Minibinder variants against a tetracyclin repressor-like protein

The target is the tetracyclin repressor-like C-terminal domain-containing protein from Actinomycetes.

Target sequence: MHHYFGSKDKLFLAAIQAPADPGDFLPEVLAGGRDDLGRNVVRMLLRVWDGPMRPAALALVRSAVTNEWSARLLREFLVSQVLRRVVGTLDMPAREREIRGSLAASQLIGLVVGRYVLKLEPLVSASPDWLAATVGPNVQRYLTGPIELPEP

Starting binder sequence: SERERLLKLINEDYEEADEEIEKTKKKLKGSEADKQQIKEDLTLALFVAYMKYREPIKAGLITKEDILKIFSKLLKFVEN

The predicted pose of the binder on its target:
Amino acid sequence: MHHYFGSKDKLFLAAIQAPADPGDFLPEVLAGGRDDLGRNVVRMLLRVWDGPMRPAALALVRSAVTNEWSARLLREFLVSQVLRRVVGTLDMPAREREIRGSLAASQLIGLVVGRYVLKLEPLVSASPDWLAATVGPNVQRYLTGPIELPEP
Amino acid sequence: SERERLLKLINEDYEEADEEIEKTKKKLKGSEADKQQIKEDLTLALFVAYMKYREPIKAGLITKEDILKIFSKLLKFVEN
């Protein structure tokens, strides 16, 4: 009985196969330099979500919307460990990097929810290249482009 | 040792996750959807732990299996 559920559960299999550091994709994201960050972050996001980690990635999202503890855990995972590494290479004050990273993350979360949770047909049918080319500039604007920072 | 210190920290993270998952369990009726929610909460806690300890893992001080073994006490609950 336990063997039947434990070893073949898609979440358990994803947990065994997951890299310890999802930031292992960051060199790829950073390879094109500052001006390619937006497009490359979208490409990397889509590669993760279109690959074998999708069941685990969906589980993280669903868990985070169900209670405060889980939301806090996902924030630690995304903001503290992933977003800082993306924006950490930008030559700007730490407060600005945090704001810009959070704005970029909000756009990426919206793309993920629209394509993989809500399954909005135009987003589902869109190629990864089209999404990177179309959504990437919005993400790029948040990371390096013109924004008006809020007053301290 | 450094490994022993890290395993102690991981066990503390496990204890926090166990406490929170028990709170969730008490609110649920044990349906298949409820068991799936617990599995998803556990998965999130496990990936957060993997990420938190990524540098010691890369350094060979601990492994993903060390973390999974500690958290496996929660896996027994989810399967039953």
């Amino acid at each position: 009985m336990h063997h039947y559920f434990g070893s073949k559960d898609k979440l358990f299999l994803a947990a065994i196969q997951a890299p310890a550091d999802p930031g292992d994709f960051l060199p790829e994201v950073l390879a094109g330099g500052r001006d390619d960050l937006g497009r490359n972050v979208v490409r990397m996001l889509l590669r993760v979500w279109d690959g074998p980690m999708r069941p685990a990635a969906l589980a993280l999202v669903r868990s985070a919307v169900t209670n405060e503890w889980s939301a806090r855990l996902l924030r630690e995972f995304l903001v503290s460990q992933v977003l800082r590494r993306v924006v950490g290479t930008l030559d700007m004050p730490a407060r600005e990097r945090e704001i810009r990273g959070s704005l970029a993350a909000s756009q990426l979360i919206g793309l993920v929810v629209g394509r993989y949770v809500l399954k909005l047909e135009p987003l589902v049918s869109a190629s990864p290249d089209w999404l990177a080319a179309t959504v990437g500039p919005n993400v790029q604007r948040y990371l390096t482009g013109p924004i008006e920072l809020p007053e301290p | 040792s450094e490994r022993e210190r890290l395993l102690k920290l991981i066990n503390e993270d496990y204890e926090e996750a166990d406490e929170e998952i028990e709170k969730t369990k008490k609110k649920l009726k044990g349906s298949e959807a409820d068991k799936q929610q617990i599995k998803e909460d556990l998965t999130l806690a496990l990936f957060v732990a993997y990420m938190k300890y990524r540098e010691p893992i890369k350094a060979g001080l601990i492994t993903k299996e060390d973390i999974l073994k500690i958290f496996s006490k929660l896996l027994k609950f989810v399967e039953n």

Every structure and binding effect here is a computer prediction, and none is a measurement.

Round 1. N80H changes the binder's last residue, a loop asparagine that only grazes target His2. Carrying N80H, the binder is predicted to bind much like the starting design, which remains the incumbent. The new histidine finds no lasting partner on the target, so this end of the chain probably contributes little.

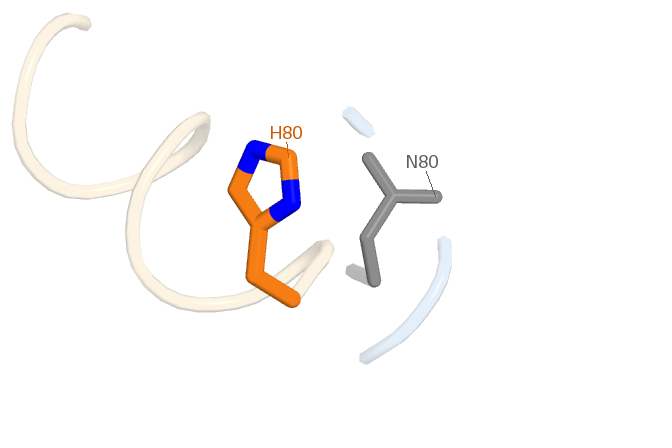
N80H, with the old binder laid onto the new pose, the old side chain gray and the new one orange; target residues, blue in close-ups, are too distant to appear here. Here and below, any dashes link polar atoms that lie close in one sampled model; the text follows the consensus of the predictions, so the two can differ.

Round 2. E40F/R54K alters helix 2. Binder Glu40 rests against target Ala59 and forms a salt bridge with Arg62, while binder Arg54 pairs with target Asp21, hydrogen-bonds to Gln81 and lies near the like-charged Arg85. E40F/R54K against the target: predicted unfavorable. The variant has no reliably modelled pose and is dropped. Phenylalanine cannot replace the salt bridge, and lysine has less reach than arginine, so either mutation could be responsible.

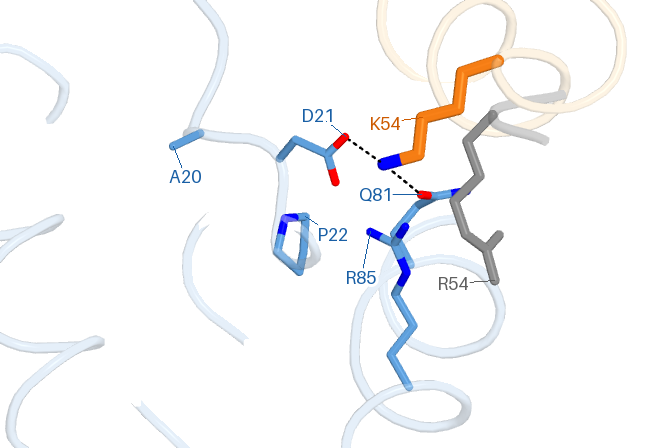
R54K with target Asp21, Gln81 and Arg85.

Round 3. A17M/K64R replaces Ala17, which sits on helix 1 against target Trp69, and Lys64, which reaches from helix 3 to touch target Ala20 and hydrogen-bond to the backbone of Ile16 and Ala18. Computed binding verdict for A17M/K64R: worsened, so the incumbent stays. The binder cannot be placed with confidence. Both new side chains are larger, which makes crowding a possible but unconfirmed cause.

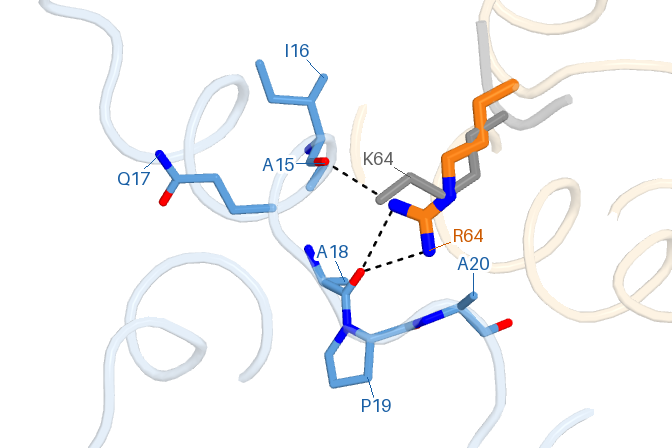
K64R with target Ile16, Ala18 and Ala20.

Round 4. R54E reverses the charge of the binder arginine that engages target Asp21 and Gln81 close to Arg85. The expected effect of R54E on affinity is detrimental, and it is set aside. No trustworthy pose emerges. A plausible reading is that trading attraction to target Asp21 for repulsion costs more than any new attraction to Arg85 returns.

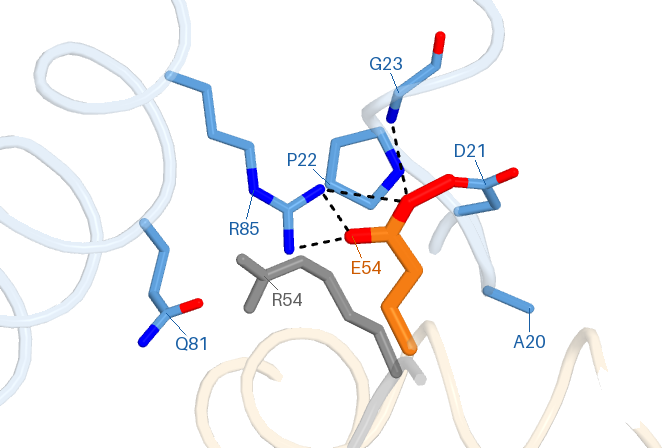
R54E with target Asp21, Gln81 and Arg85.

Round 5. L44V/Y50R changes helix 2 at Leu44, nestled among target Leu60, Ser63, Ser70, Leu73 and Leu74, and at Tyr50, which only brushes target Ala15 and Ala20. In predicted standing, L44V/Y50R outperforms the incumbent and replaces it. Binder Val44 keeps all those neighbors except Ser63, and binder Arg50 hydrogen-bonds to the target backbone at Ile16 and Ala18. Elsewhere in the binder, Lys39 gains packing while Met51, Ile57 and Lys58 lose some. Arginine suits exposed backbone carbonyls, which may explain the gain, but its share cannot be separated from valine's.

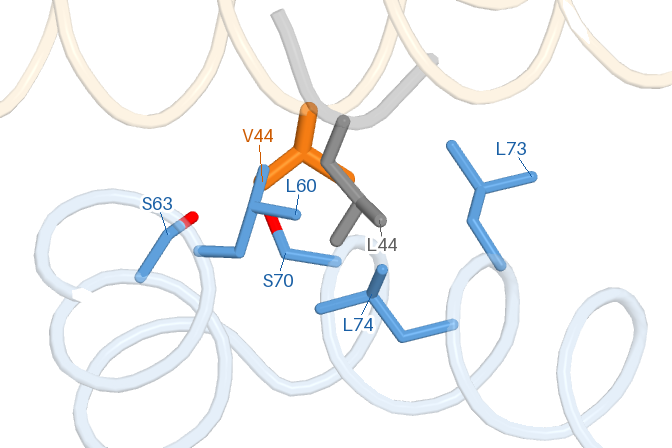
L44V with target Leu60, Ser63, Ser70, Leu73 and Leu74.

Round 6. E20P/F47A replaces Glu20, on helix 1 against target Trp69, and Phe47, on helix 2 against target Ala18, Leu60 and Phe77. For this variant, modelled affinity falls far below the incumbent's. Binder Pro20 still meets Trp69, but Ala47 reaches only target Leu60, and new packing by binder Thr43, Val48 and Met51 does not compensate. Removing the ring probably leaves a hydrophobic gap, and proline may also distort helix 1.

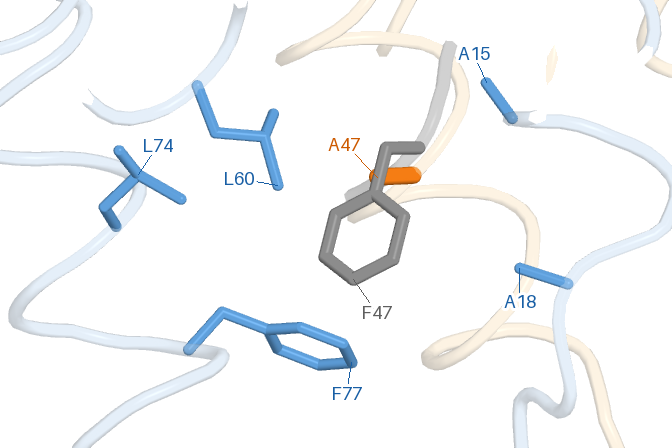
F47A with target Ala18, Leu60 and Phe77.

Round 7. A17S/E79R changes binder Ala17, next to target Trp69, and Glu79 on helix 3, which hardly reaches target Gly6. Carrying A17S/E79R, the binder is predicted to bind far worse than the incumbent. With no dependable pose, contacts cannot explain the loss. Serine is more polar and less helix-friendly than alanine, but the charge reversal could matter as well.

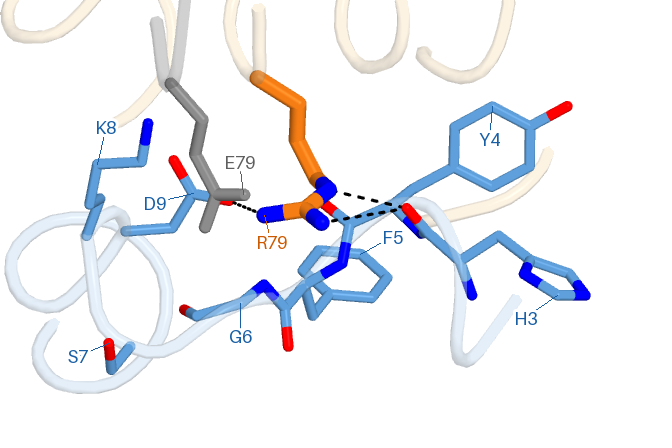
E79R with the target stretch from His3 to Asp9.

Round 8. Q37L/L46Y alters helix 2 at Gln37, which skims target Thr66, and at Leu46, which lies against target Phe12 and Ile16. Q37L/L46Y against the target: computed as unfavorable, and not kept. Binder Leu37 remains peripheral, while Tyr46 contacts target Ala15 and Ile16. Target Phe12 loses its contacts with binder positions 39, 42 and 46, suggesting that the larger ring may fit this patch poorly, although Y46 is not tested alone.

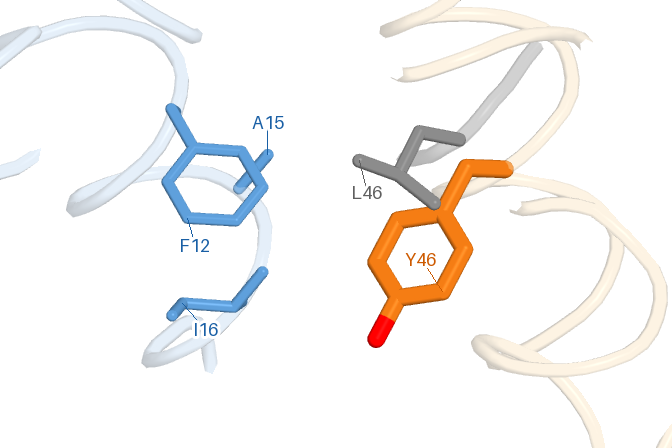
L46Y with target Phe12, Ala15 and Ile16.

Round 9. A17R/M51E puts charges at binder Ala17, beside target Trp69, and at Met51, which extends from helix 2 to target Ala18, Pro22 and Phe77. Predicted binding verdict for A17R/M51E: greatly worsened. Binder Arg17 still touches Trp69, whereas Glu51 keeps only target Phe77 and sits near Asp21. Charge repulsion and lost nonpolar packing are likely costs, and the bulky arginine may add to them.

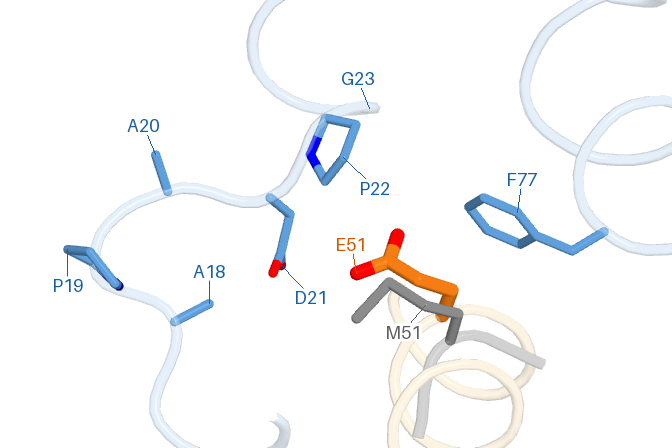
M51E with target Ala18, Asp21, Pro22 and Phe77.

Round 10. F47P/M51F replaces binder residues a helical turn apart. Both contact target Ala18 and Phe77, with Phe47 also reaching target Leu60 and Met51 target Pro22. The computed effect of F47P/M51F on affinity is strongly detrimental. No convincing pose is available to inspect. Proline in the middle of helix 2 probably disturbs the backbone as well as removing a ring, so the result says little about phenylalanine at position 51.

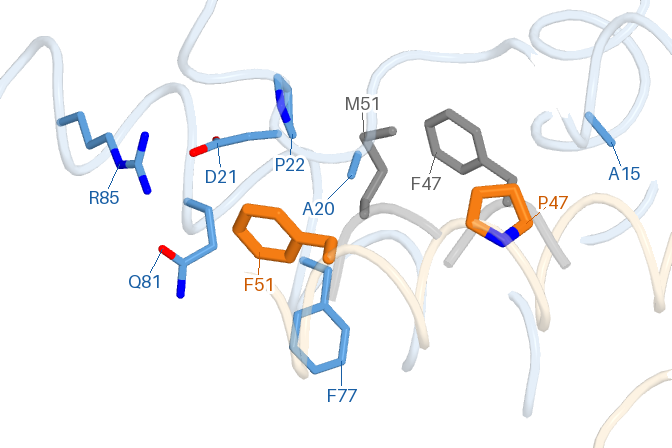
F47P/M51F with target Ala15, Pro22, Phe77 and Gln81.

Round 11. E16W/E79S changes Glu16 on helix 1, which leans on and hydrogen-bonds to target Trp69 and forms a salt bridge with Arg72, along with binder Glu79, in faint contact with target Gly6. For this variant, predicted affinity falls relative to the incumbent. Binder Trp16 lies against target Trp69 and Leu73, and binder Ser79 just grazes target Tyr4. Trp69 gains binder Ile21 and Asp41 as neighbors but loses Ala17. The added packing seems not to repay the polar bonds given up.

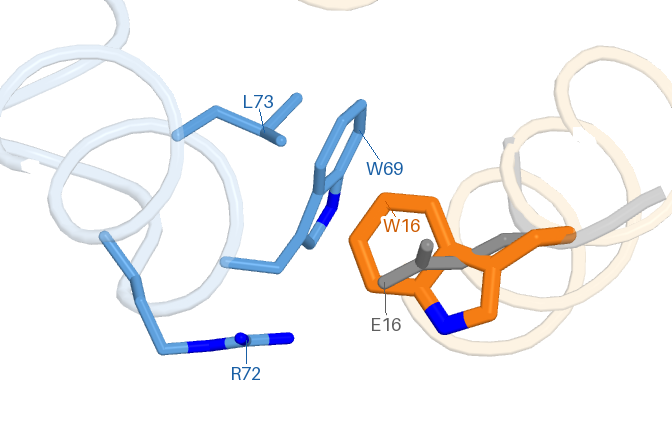
E16W with target Trp69, Arg72 and Leu73.

Round 12. E40D shortens the helix 2 glutamate that touches target Ala59 and pairs with Arg62. Carrying E40D, the binder is expected to bind better than the incumbent, and the mutation joins L44V/Y50R. Binder Asp40 keeps those interactions and adds target Ser63. Binder Thr43 now reaches target Ala59, although binder Ala45 leaves target Trp69 and binder Arg50 loses its bond to target Ala18. The shorter acid probably lets the helix sit more snugly while preserving the salt bridge.

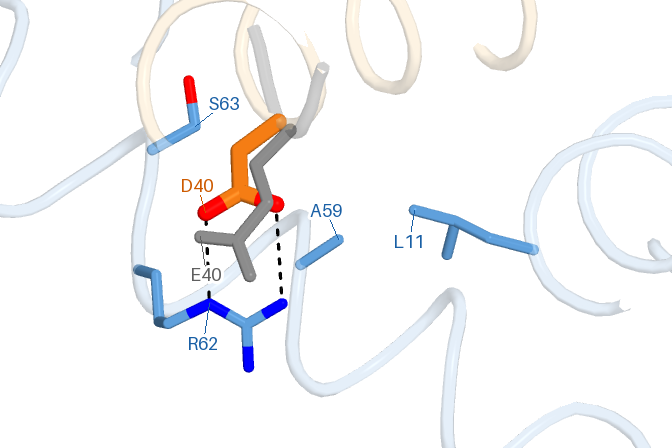
E40D with target Ala59, Arg62 and Ser63.

Round 13. Q37E/D41L replaces binder Gln37, at the fringe near target Thr66, and Asp41 on helix 2, which hydrogen-bonds to target Ser63 and Asn67. Modelled binding verdict for Q37E/D41L: about steady, so the incumbent stays. Binder Glu37 remains marginal, while Leu41 settles against target Asn67 and Trp69. Nonpolar contact may roughly offset the missing hydrogen bonds, which include one from binder Thr24 to target Asn67.

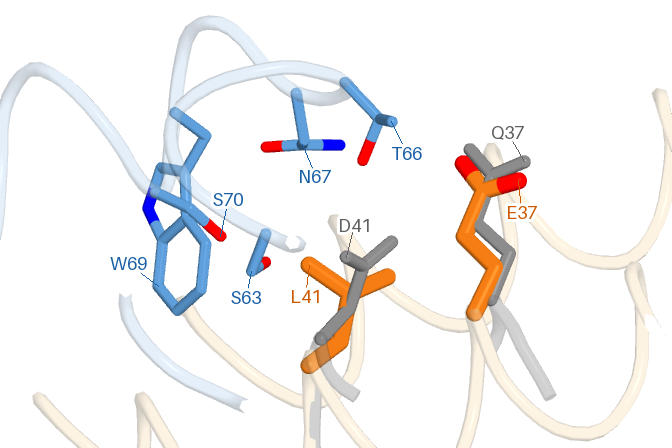
Q37E/D41L with target Ser63, Thr66, Asn67 and Trp69.

Round 14. D41G/L68M changes binder Asp41, the partner of target Ser63 and Asn67, and Leu68, which touches target Phe12 from helix 3. In computed standing, D41G/L68M underperforms the incumbent by a wide margin. Binder Gly41 scarcely meets target Ser63, Trp69 and Ser70, and binder Met68 holds no consistent contact. Unlike leucine, glycine offers nothing in exchange for the hydrogen bonds and may loosen the helix, though methionine could share the blame.

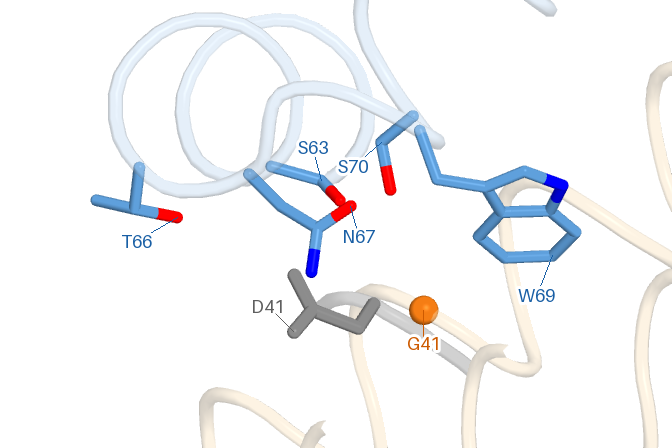
D41G with target Ser63, Asn67, Trp69 and Ser70.

Round 15. L42I/L68V alters Leu42 on helix 2, currently without a stable target contact, and binder Leu68, which rests on target Phe12. For this variant, predicted affinity rises, and both mutations pass into the incumbent. Neither Ile42 nor Val68 touches the target consistently, so the contacts do not explain the gain. A change in how the binder's own helices fit together is one possibility.

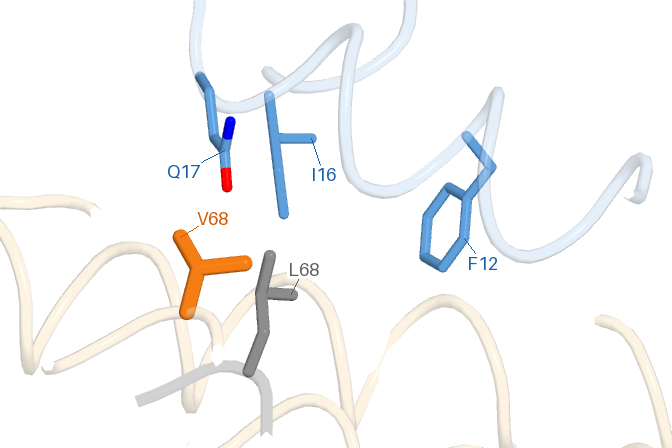
L68V with target Phe12, Ile16 and Gln17.

Round 16. E20R/M51V replaces binder Glu20, against target Trp69, and binder Met51, now against target Asp21, Pro22 and Phe77. E20R/M51V against the target: predicted unfavorable. Binder Arg20 keeps Trp69 but approaches the positive target Arg72, and binder Val51 meets target Phe77 and Gln81. The pose shifts, and binder Glu16, Thr24 and Lys58 lose polar bonds to the target. Repulsion, valine's shorter reach or both may be the cause.

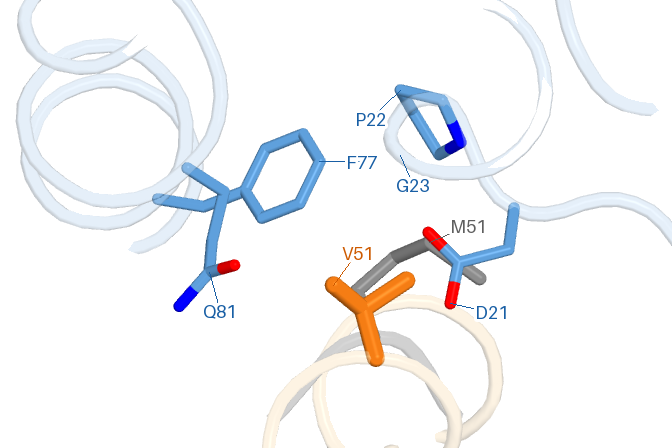
M51V with target Asp21, Pro22, Phe77 and Gln81.

Round 17. Q37E/D41L returns, now alongside L42I/L68V. Beforehand, binder Gln37 still skims target Thr66, and binder Asp41 still bonds to target Ser63 and Asn67. No appreciable effect on affinity is expected from Q37E/D41L, and it is not adopted. Binder Glu37 stays at the edge, and Leu41 again lies against target Asn67 and Trp69. Binder Asp40 loses target Ser63 and binder Val44 loses target Leu73, while helix 3 gains contacts, apparently another even exchange.

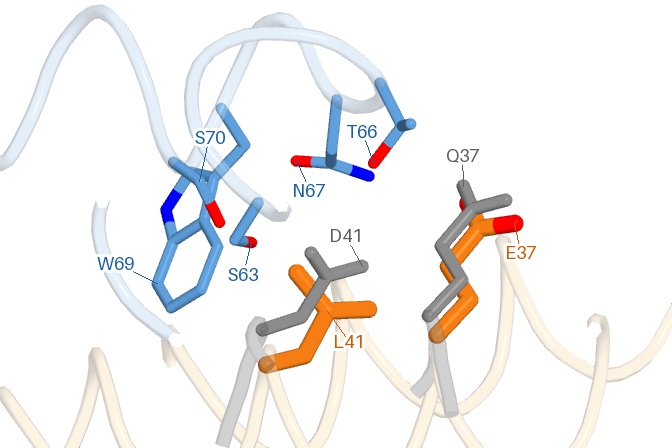
Q37E/D41L with target Ser63, Thr66, Asn67 and Trp69.

Round 18. T43K changes a helix 2 threonine that lies against target Ala56 and Ala59. In modelled standing, T43K underperforms the incumbent. Binder Lys43 touches target Ile16 and Ala59 but brings its charge close to Arg62, and the salt bridge from binder Lys58 to target Asp24 disappears. A small neutral side chain probably suits this alanine-lined surface beside an arginine better than a long positive one.

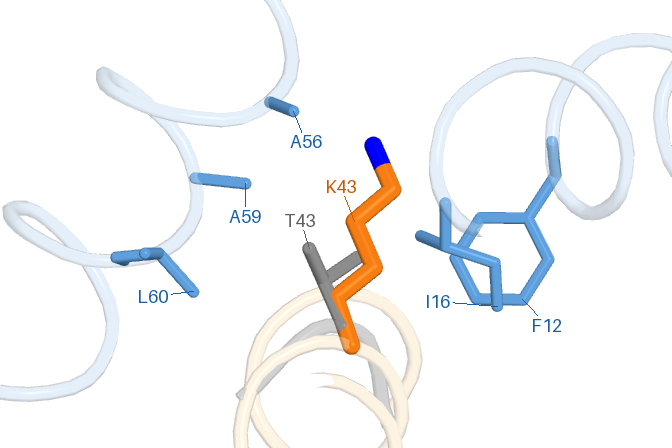
T43K with target Ile16, Ala56 and Ala59.

Round 19. D41L/V68L replaces binder Asp41, bonded to target Ser63 and Asn67, and restores leucine at binder Val68, which has no regular target partner. Carrying D41L/V68L, the binder is predicted to bind about like the incumbent, which stays. Binder Leu41 meets target Asn67 and Trp69, and binder Leu68 reaches target Met1 and Ile16. The extra packing appears to balance the lost hydrogen bonds and the reduced contact of binder Asp40 and Val44.

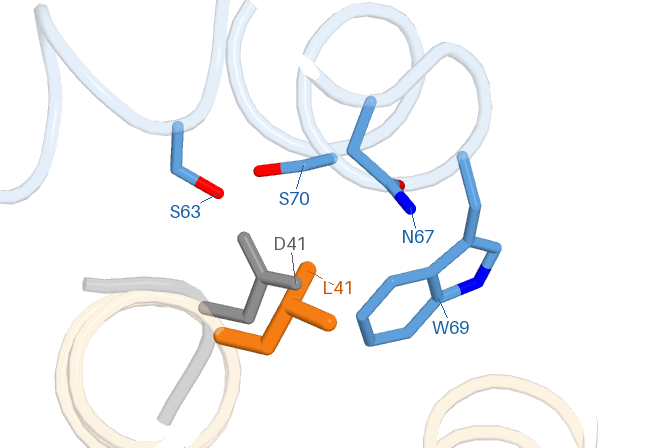
D41L with target Ser63, Asn67, Trp69 and Ser70.

The best design overall is the incumbent from round 15, which carries E40D/L42I/L44V/Y50R/L68V. Its interface is modelled with confidence, and it is predicted to bind far better than the starting design.

Final binder sequence: SERERLLKLINEDYEEADEEIEKTKKKLKGSEADKQQIKDDITVALFVARMKYREPIKAGLITKEDIVKIFSKLLKFVEN

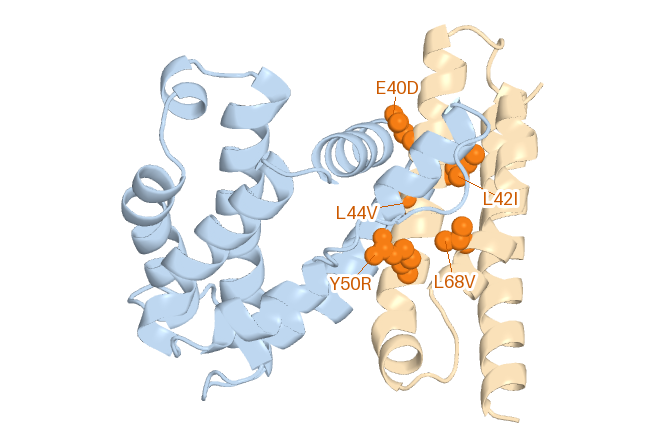
The whole final complex, with the target pale blue, the binder pale orange and the side chains that differ from the start as orange spheres.

The predictions favor a binder whose helix 2 lays a nonpolar strip along the target. Binder Val44, Phe47, Val48 and Met51 together cover target Leu60, Leu73, Leu74, Phe77 and Pro22. A compact branched side chain suffices at position 44, while 47 appears to want a large ring and 51 a long uncharged chain, though all of this comes from paired mutations.

Around that strip, the predictions favor matched polar groups. Single mutations support aspartate over glutamate at binder position 40, facing target Arg62, and threonine over lysine at 43. They also support arginine over glutamate at 54, although its salt bridge to target Asp21 is absent from the final model. Binder Arg50 bonds to the backbone of target Ile16, and binder Lys58 pairs with target Asp24. Position 41 seems to accept either a hydrogen-bonding aspartate or a packing leucine. On helix 1, Glu16, Ala17 and Glu20 surround target Trp69, and binder Thr24 bonds to target Asn67.

The predictions disfavor like charges placed near target Asp21, Arg62 or Arg72. Variants with proline or glycine in the contacting helices, a replacement for binder Ala17, or bulky rings at positions 16 or 46 also fare worse, always in combination with another mutation. What the modelled target favors is intact helices, a well-filled hydrophobic center and complementary charges at the rim.